# Nanobody recognition of a mixed polar and acidic surface on a ZapC domain

The target is a ZapC domain-containing cell division protein from Succinivibrio, and the binder is a nanobody. The surface to be recognized poses a mixed chemical problem. One target strand, running from G27 to D33, offers backbone groups for hydrogen bonding along with the side chains of Y30 and L32. Beside it lies an acidic stretch containing D72 and E73, followed by G74, T75 and S78. M1 adds a nonpolar patch, and R82 a positive charge. A binder must satisfy polar backbone, cover small greasy areas and cope with clustered negative charge, all at once.

Every structure and every binding outcome described here was computed; nothing was measured in the laboratory.

Target sequence: MIINPSHNCTWSYNNGKLVINLTTDDGESYQLDTNYRVDDLDVRPENNEPFCVFDANLLTEYQDGISKLISDEGTVLSIGLRAVACMRFARVGCPYSKFFTPVSSRQIVPGKGMFVNIYSKNGNYGHCIVLDEKDADGLVRLMLLSEELEVMENRGFSNGMMIRVAPEYVCRYEEHMLKYA

Starting nanobody sequence: QVQLVESGGGSVQAGGSLRLSCAASGNISDFYLVGWFRQAPGKEREGVAALWIEDNLTYYADSVKGRFTVSLDNAKNTVYLQMNSLKPEDTALYYCAATYERQKRLTVRPEQFDYWGQGTQVTVSA

Computed backbone of the complex, before any changes:
């Protein structure tokens, strides 16, 4: 199911976390806890702020990409909404290309909403969704979909964190069994 | 065979609160979807709230929106339904239900659930 978010989605806060509310035309209500703490956001929406046109367009682009691989409407919606929250409000960190290795035989041109893999120099990998194929610094912005991605001893990323890398580090998605599944 | 057991029902005056619990004999985090349903005498069983476990997405029927909250406590292996601002029309037998199967459509219908508890009565007096 593709939702028209400009009518039906709002940003809000619950217990110090950013939450997205969705109400369908027939009155069914859904809520997504993004798990982003308000204190960790770079930009904060107002409580009960409706999605703007930019939010709605992002959600549409992300859902279009996600639905090419996933038919479960709940998962398509939840990943899409988390991706909008990440792109709009998550802290933009330093580039992380130095922790990753290009894999030229698997390299792909990133597009918004595309699932991709990245490979760390220490031999790990992560599944990500492309948030932005080219930011102001020429980097790809990714949101981690894997539960975690360790890139060195005691250093890594958790589900939902933004990862910025140069385009050559972005590889085609290959479905791997996650350690935690 | 996984078993679900509800608790926390009882009688309360309108405006009051109750918290229902759904305990599972297996690991509740392995379910794809856990839901709360209710059935009043002479009525069809209806979805009240649900939680997509992995996605952390929640559903609420229009009649309970803003008053009820579903949540998961992994450490206690329990799903809760917090019911606030209770009304007489909330009077019903409340069931916990669960399924392991991923589903294409974003709906909460009884037919989607494979495991059911026996129910706990909630009575709200005026």
């Amino acid at each position: 199911m593709i939702i028209n978010p400009s009518h039906n989605c709002t940003w809000s806060y619950n217990n110090g976390k950013l939450v997205i509310n969705l109400t369908t035309d027939d009155g069914e209500s859904y809520q997504l806890d993004t798990n982003y703490r308000v204190d960790d956001l770079d930009v904060r929406p107002e409580n009960n702020e409706p999605f703007c046109v930019f939010d709605a367009n992002l959600l549409t682009e992300y859902q279009d990409g996600i639905s090419k691989l996933i038919s479960d409407e709940g998962t398509v919606l939840s990943i899409g909404l988390r991706a909008v929250a990440c792109m709009r409000f998550a802290r933009v960190g330093c580039p992380y290309s130095k922790f990753f290795t290009p894999v030229s035989s698997r390299q792909i041109v990133p597009g918004k909403g595309m699932f991709v893999n990245i490979y760390s120099k220490n031999g790990n990998y992560g599944h990500c969704i492309v948030l932005d194929e080219k930011d102001a610094d020429g980097l790809v912005r990714l949101m981690l979909l894997s539960e975690e991605l360790e890139v060195m001893e005691n250093r890594g990323f958790s589900n939902g964190m933004m990862i910025r890398v140069a385009p050559e580090y972005v590889c085609r998605y290959e479905e791997h069994m996650l350690k935690y599944a | 065979q996984v078993q679900l057991v509800e608790s926390g029902g009882g009688s309360v005056q309108a405006g009051g609160s109750l918290r229902l619990s759904c305990a599972a004999s297996g690991n509740i985090s392995d379910f794809y979807l856990v839901g709360w349903f209710r059935q009043a005498p002479g009525k069809e069983r209806e979805g009240v709230a649900a939680l997509w476990i992995e996605d952390n997405l929640t559903y609420y029927a229009d009649s309970v929106k803003g008053r009820f909250t579903v949540s998961l406590d992994n450490a206690k292996n329990t799903v809760y339904l917090q019911m606030n601002s209770l009304k007489p029309e909330d009077t019903a037998l409340y069931y916990c239900a669960a399924t392991y199967e991923r589903q294409k459509r974003l709906t909460v219908r009884p037919e989607q659930f494979d495991y059911w508890g026996q129910g706990t009565q909630v009575t709200v007096s005026a």

Residues are numbered sequentially along each chain shown, not by an antibody scheme. The starting nanobody was the first template, and an edit was carried forward only when its variant replaced the template.

## 1. L57G

The first variant carried L57G in CDR2. In the template, the binder's L57 packed against target L32, one of the few nonpolar side chains on the strand. Glycine has no side chain to offer there.

Predicted binding was greatly reduced, and the template stayed as it was. The model no longer placed residue 57 reliably against the target, so no new contacts can be described. The likely reason is the loss of leucine's nonpolar bulk beside L32.

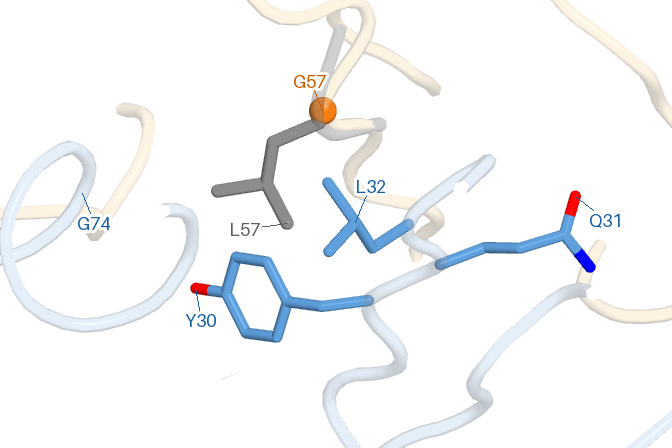
Close-up of L57G laid onto the earlier design's pose, with the old side chain in gray, the new one in orange and target residues Y30, Q31, L32 and G74 in blue. Each close-up shows one of several predicted models, with close polar atoms joined by dashes; the text counts only contacts that most of the models share.

## 2. R105K

This variant changed R105, in CDR3, to lysine. The arginine sat near target E73 but made only marginal contact with it. The edit exchanged one positively charged side chain for another.

The predicted effect was neutral, and the edit was not adopted. K105 stayed at the same loose distance from E73. Because the charge was conserved and the original contact was slight, little change would be expected.

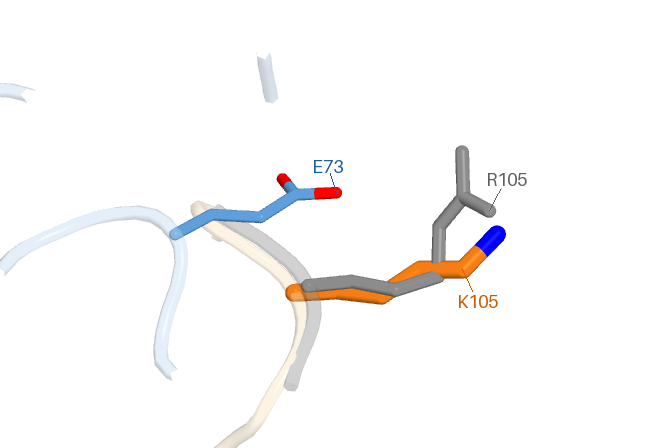
Close-up of R105K with target residue E73.

## 3. K104H

The next variant replaced K104, also in CDR3, with histidine. K104 was joined to target E73 by a hydrogen bond between the two backbones; its side chain had no listed contact of its own.

The variant ranked worse than the template, which was kept. H104 made only faint contact with target S71 and E73, and the backbone hydrogen bond was gone. Losing that bond probably contributed to the predicted decline, although the bond does not involve the side chain that was edited.

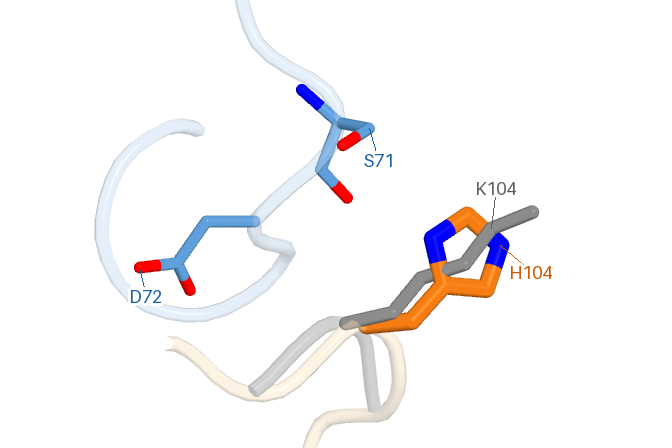
Close-up of K104H with target residues S71 and D72.

## 4. Y32H

Here Y32 in CDR1 became histidine. The tyrosine packed on target D72 and hydrogen-bonded to it, placing a polar aromatic group beside an acid.

Predicted binding was essentially unchanged, so the template still held Y32. H32 kept both the packing and the hydrogen bond. Nearby, the binder's R102 lost its salt bridge with D72 but packed on it instead, while the backbone of Q103 gained hydrogen bonds to D72 and E73. Histidine is also aromatic and polar, which may be why it was tolerated.

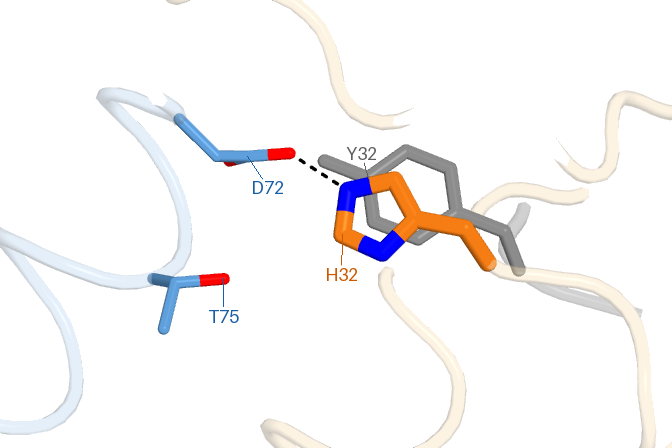
Close-up of Y32H with target residues D72 and T75.

## 5. Y32F

The same CDR1 position was then tested with phenylalanine, again starting from Y32 with its packing and hydrogen bond to target D72. This edit kept the aromatic ring but removed the hydroxyl.

The variant scored about level with the template, and Y32 was retained. F32 still packed on D72 without the hydrogen bond, and the binder's D55 no longer packed on target T75. The result suggests that the tyrosine's hydrogen bond added little to predicted binding in this setting.

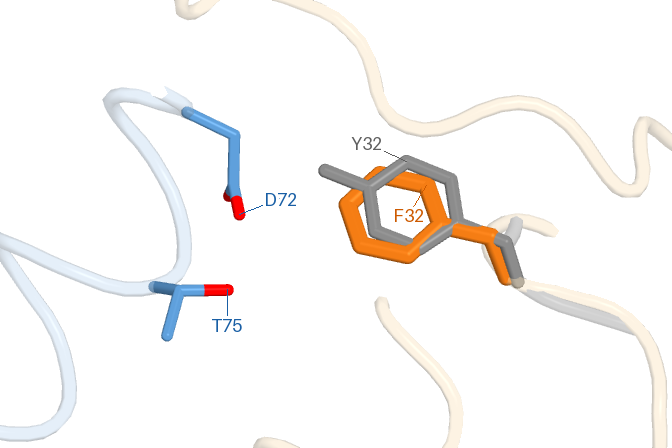
Close-up of Y32F with target residues D72 and T75.

## 6. K104S

Position 104 was revisited with serine, which is smaller than lysine and uncharged. The template's K104 still had its backbone-to-backbone hydrogen bond with target E73.

This edit was predicted to impair binding severely, and it was dropped. S104 only grazed target S71, D72 and E73, and the backbone hydrogen bond disappeared. D55 also lost its packing on T75, but the same loss accompanied an unchanged prediction for Y32F. The missing backbone bond is therefore the more plausible contributor.

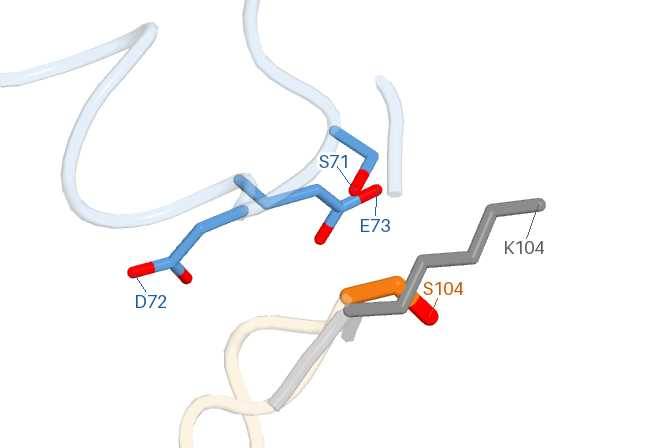
Close-up of K104S with target residues S71, D72 and E73.

## 7. T58A

This variant replaced T58, in CDR2, with alanine. The threonine met target Q31 in two ways: a hydrogen bond between the two backbones, and another from its side chain to the backbone of Q31. Alanine could keep only the first.

The variant ranked better than the template and became the new one, so T58A was carried forward. A58 did retain the backbone pairing. Elsewhere, K104 now packed on target S71, while K65 lost its hydrogen bond to S29. These contacts do not clearly explain the predicted gain, since a side-chain hydrogen bond was given up.

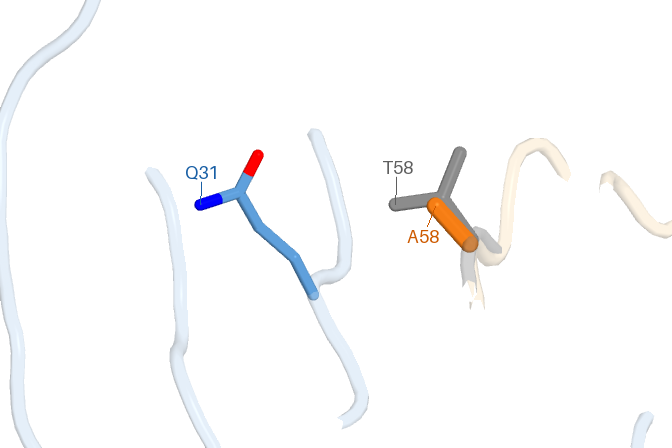
Close-up of T58A with target residue Q31.

## 8. Y59W

With A58 in place, Y59 in CDR2 was changed to tryptophan. The tyrosine packed on target E28 and Y30 and hydrogen-bonded to E28, combining aromatic surface with a polar group.

No meaningful change in binding was predicted, and Y59 stayed. W59 kept the hydrogen bond to E28 and the packing on Y30, though not the packing on E28; K65 regained its hydrogen bond to S29. Both residues are aromatic with a polar group, which fits the similar result.

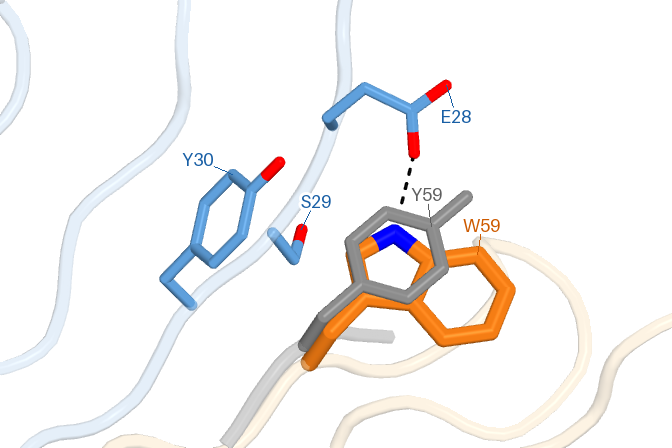
Close-up of Y59W with target residues E28, S29 and Y30.

## 9. D55Y

This variant exchanged D55, in CDR2, for tyrosine. The aspartate hydrogen-bonded to target T75 and S78 and packed on both, and its backbone hydrogen-bonded to R82. It also placed a negative charge close to the target's own D72.

The predicted effect was positive, and D55Y joined T58A in the template. Y55 hydrogen-bonded to D72, packed on G74, T75 and S78, and kept the backbone bond to R82. N56 now packed on D33 and L57 on Y30, and K65 regained its bond to S29, while Y32 lost its firm contacts with D72 and L57 its packing on G74. Removing the like-charge clash while adding aromatic surface is a likely reason for the improvement.

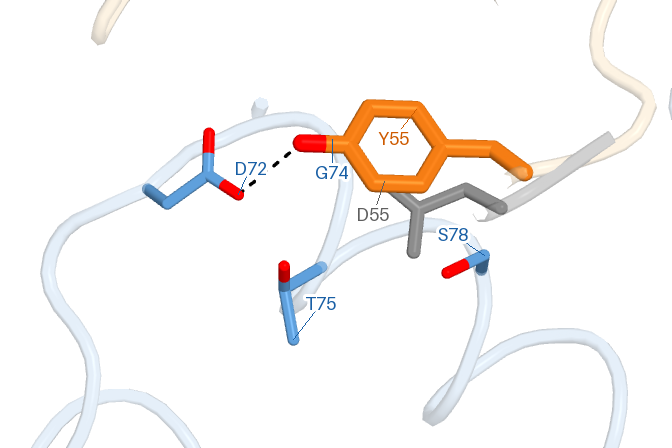
Close-up of D55Y with target residues D72, G74, T75 and S78.

## 10. N56G

The neighboring CDR2 residue, N56, was next changed to glycine. N56 packed on target D33 and shared a backbone-to-backbone hydrogen bond with it.

The variant ranked level with the template, which kept N56. G56 preserved the backbone bond but lost the packing, and K65 again lost its hydrogen bond to S29. The asparagine side chain therefore appears to contribute little to predicted binding.

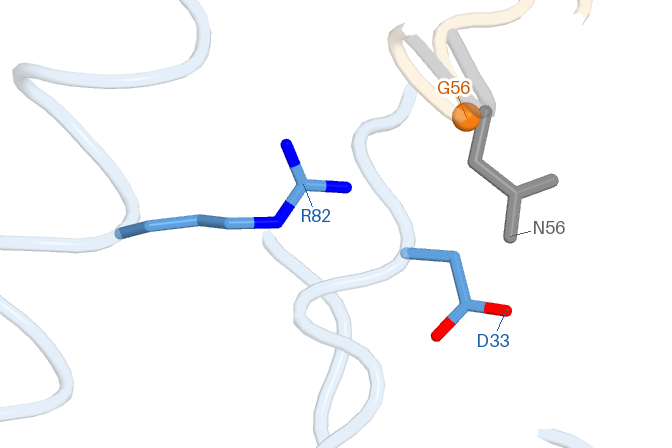
Close-up of N56G with target residues D33 and R82.

## 11. T107R

This edit placed arginine at T107 in CDR3. The threonine had no steady contact with the target, so the variant tested whether a long, positively charged side chain changed anything there.

It scored much the same as the template, and T107 remained. R107 found no steady target contact either, which is consistent with the neutral prediction.

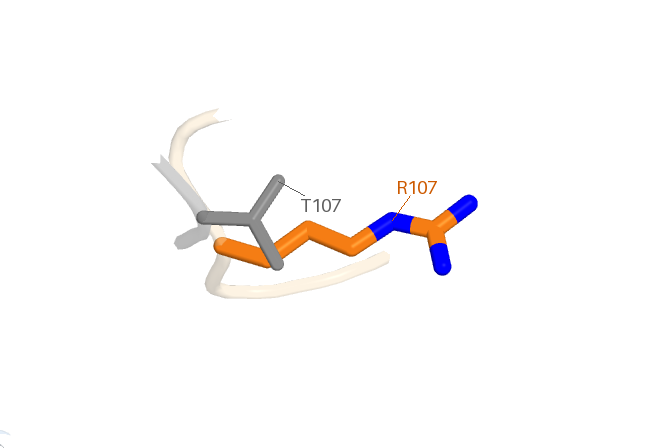
Close-up of T107R, with no target residue close enough to be drawn.

## 12. E101K

Another CDR3 residue, E101, was changed to lysine, reversing its charge. E101 had no steady contact with the target.

Predicted binding did not shift appreciably, and the template was left alone. K101 likewise made no steady contact, and K65 lost its hydrogen bond to S29. Despite the acidic residues on this face of the target, the added positive charge gained no direct partner.

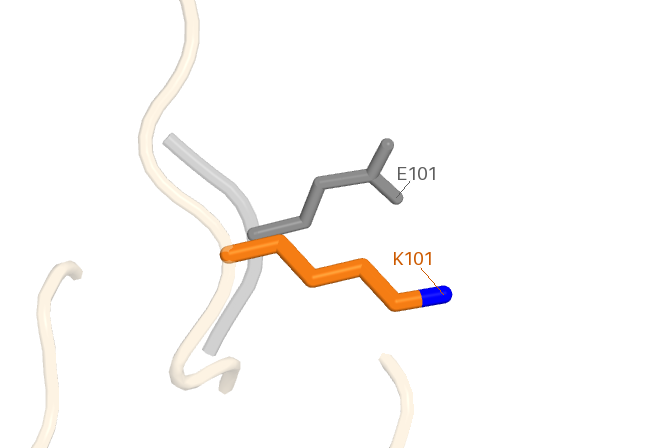
Close-up of E101K, with no target residue close enough to be drawn.

## 13. L57Q

Position 57 was tested again, this time with glutamine. In the current template, L57 packed on both target Y30 and L32. Glutamine retains some length but ends in a polar group.

The variant ranked far below the template and was set aside. As with glycine here, the model gave no dependable placement for the residue. A polar side chain is probably a poor substitute for leucine against these partners.

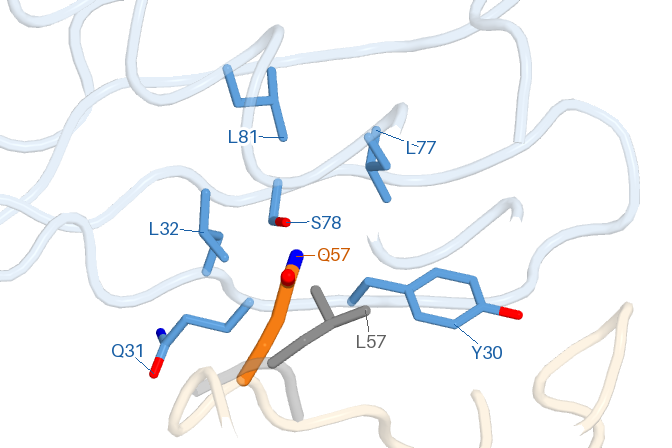
Close-up of L57Q laid onto the earlier design's pose, with target residues Y30, Q31, L32, L77, S78 and L81.

## 14. A58G

This variant trimmed A58, introduced earlier, to glycine. A58 held target Q31 through a backbone-to-backbone hydrogen bond.

The edit was predicted to weaken binding, so A58 was kept. G58 retained the bond to Q31, while K65 lost its hydrogen bond to S29. That loss also occurred in variants with unchanged predictions, so it is a weak explanation. Glycine's greater backbone flexibility may have mattered, but the contacts do not show this.

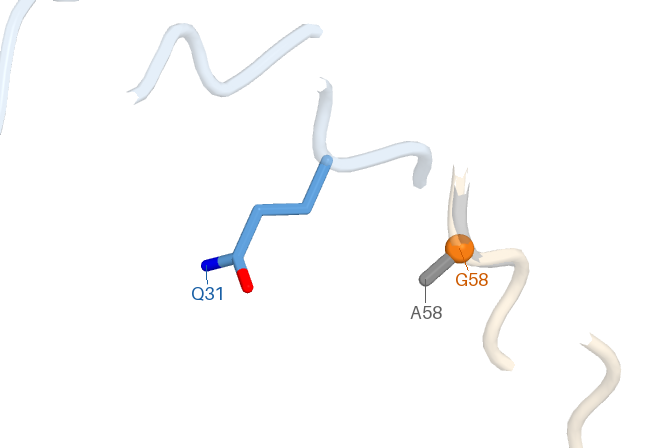
Close-up of A58G with target residue Q31.

## 15. Y32G

CDR1 position 32 was then changed to glycine. Since D55Y had entered the template, Y32 had made only slight contact with target D72.

Predicted binding fell sharply, and Y32 was retained. G32 had no steady target contact. So small a loss at the interface does not account for so large an effect; the aromatic side chain may matter within the binder itself, though the listed contacts cannot confirm it.

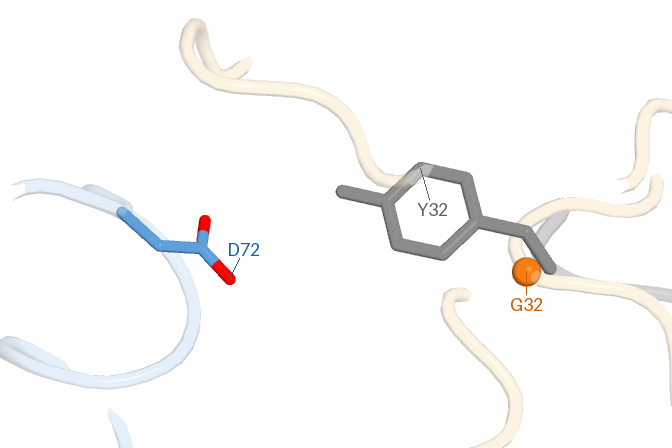
Close-up of Y32G with target residue D72.

## 16. L106G

The last variant replaced L106, in CDR3, with glycine. L106 packed on target M1, E73 and G74, and its backbone hydrogen-bonded to Y30 and E73.

The prediction was far worse than for the template, which stood. G106 made only slight contact with Y30. K104 also lost its backbone bond with E73, and K65 its packing on S29. Removing the nonpolar side chain likely cost the loop its hold on this patch.

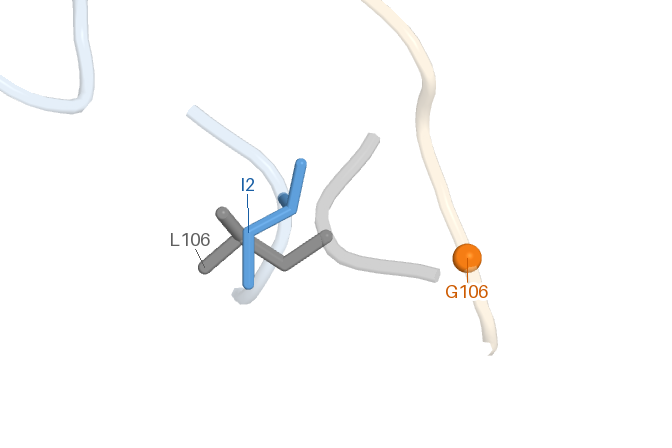
Close-up of L106G, with the old binder laid onto the new pose and target residue I2 drawn.

## The resulting design

The best design overall carried two edits, T58A and D55Y, and was predicted to bind better than the starting nanobody.

Final nanobody sequence: QVQLVESGGGSVQAGGSLRLSCAASGNISDFYLVGWFRQAPGKEREGVAALWIEYNLAYYADSVKGRFTVSLDNAKNTVYLQMNSLKPEDTALYYCAATYERQKRLTVRPEQFDYWGQGTQVTVSA

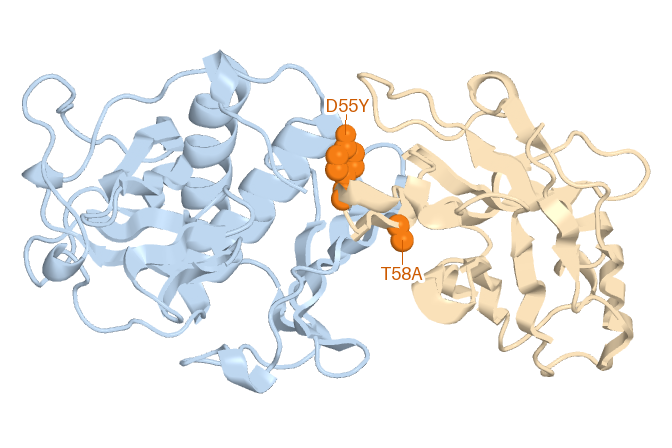
The whole final complex, with the target in pale blue, the binder in pale orange and the side chains that differ from the start as orange spheres.

## What this target wants from a binder

The predictions favor a nonpolar side chain at binder positions 57 and 106. Leucine at 57 covers target Y30 and L32, and neither glycine nor glutamine replaced it; leucine at 106 covers M1, E73 and G74, and glycine there fared badly. Position 55 favors tyrosine over aspartate, which sat too near the acidic D72. Position 58 favors small alanine over both threonine and glycine, for reasons the contacts leave open.

Position 32 appears to need an aromatic residue: histidine and phenylalanine matched tyrosine in the first template, while glycine failed in a later one. Position 59 accepts tyrosine or tryptophan against Y30. At 104, lysine is preferred to histidine or serine, and its backbone bond with E73 seems worth protecting. Positions 56, 101, 105 and 107 tolerated the single edits tried. What the predictions advise against is stripping nonpolar or aromatic bulk from positions 57, 106 and 32, and placing negative charge beside D72.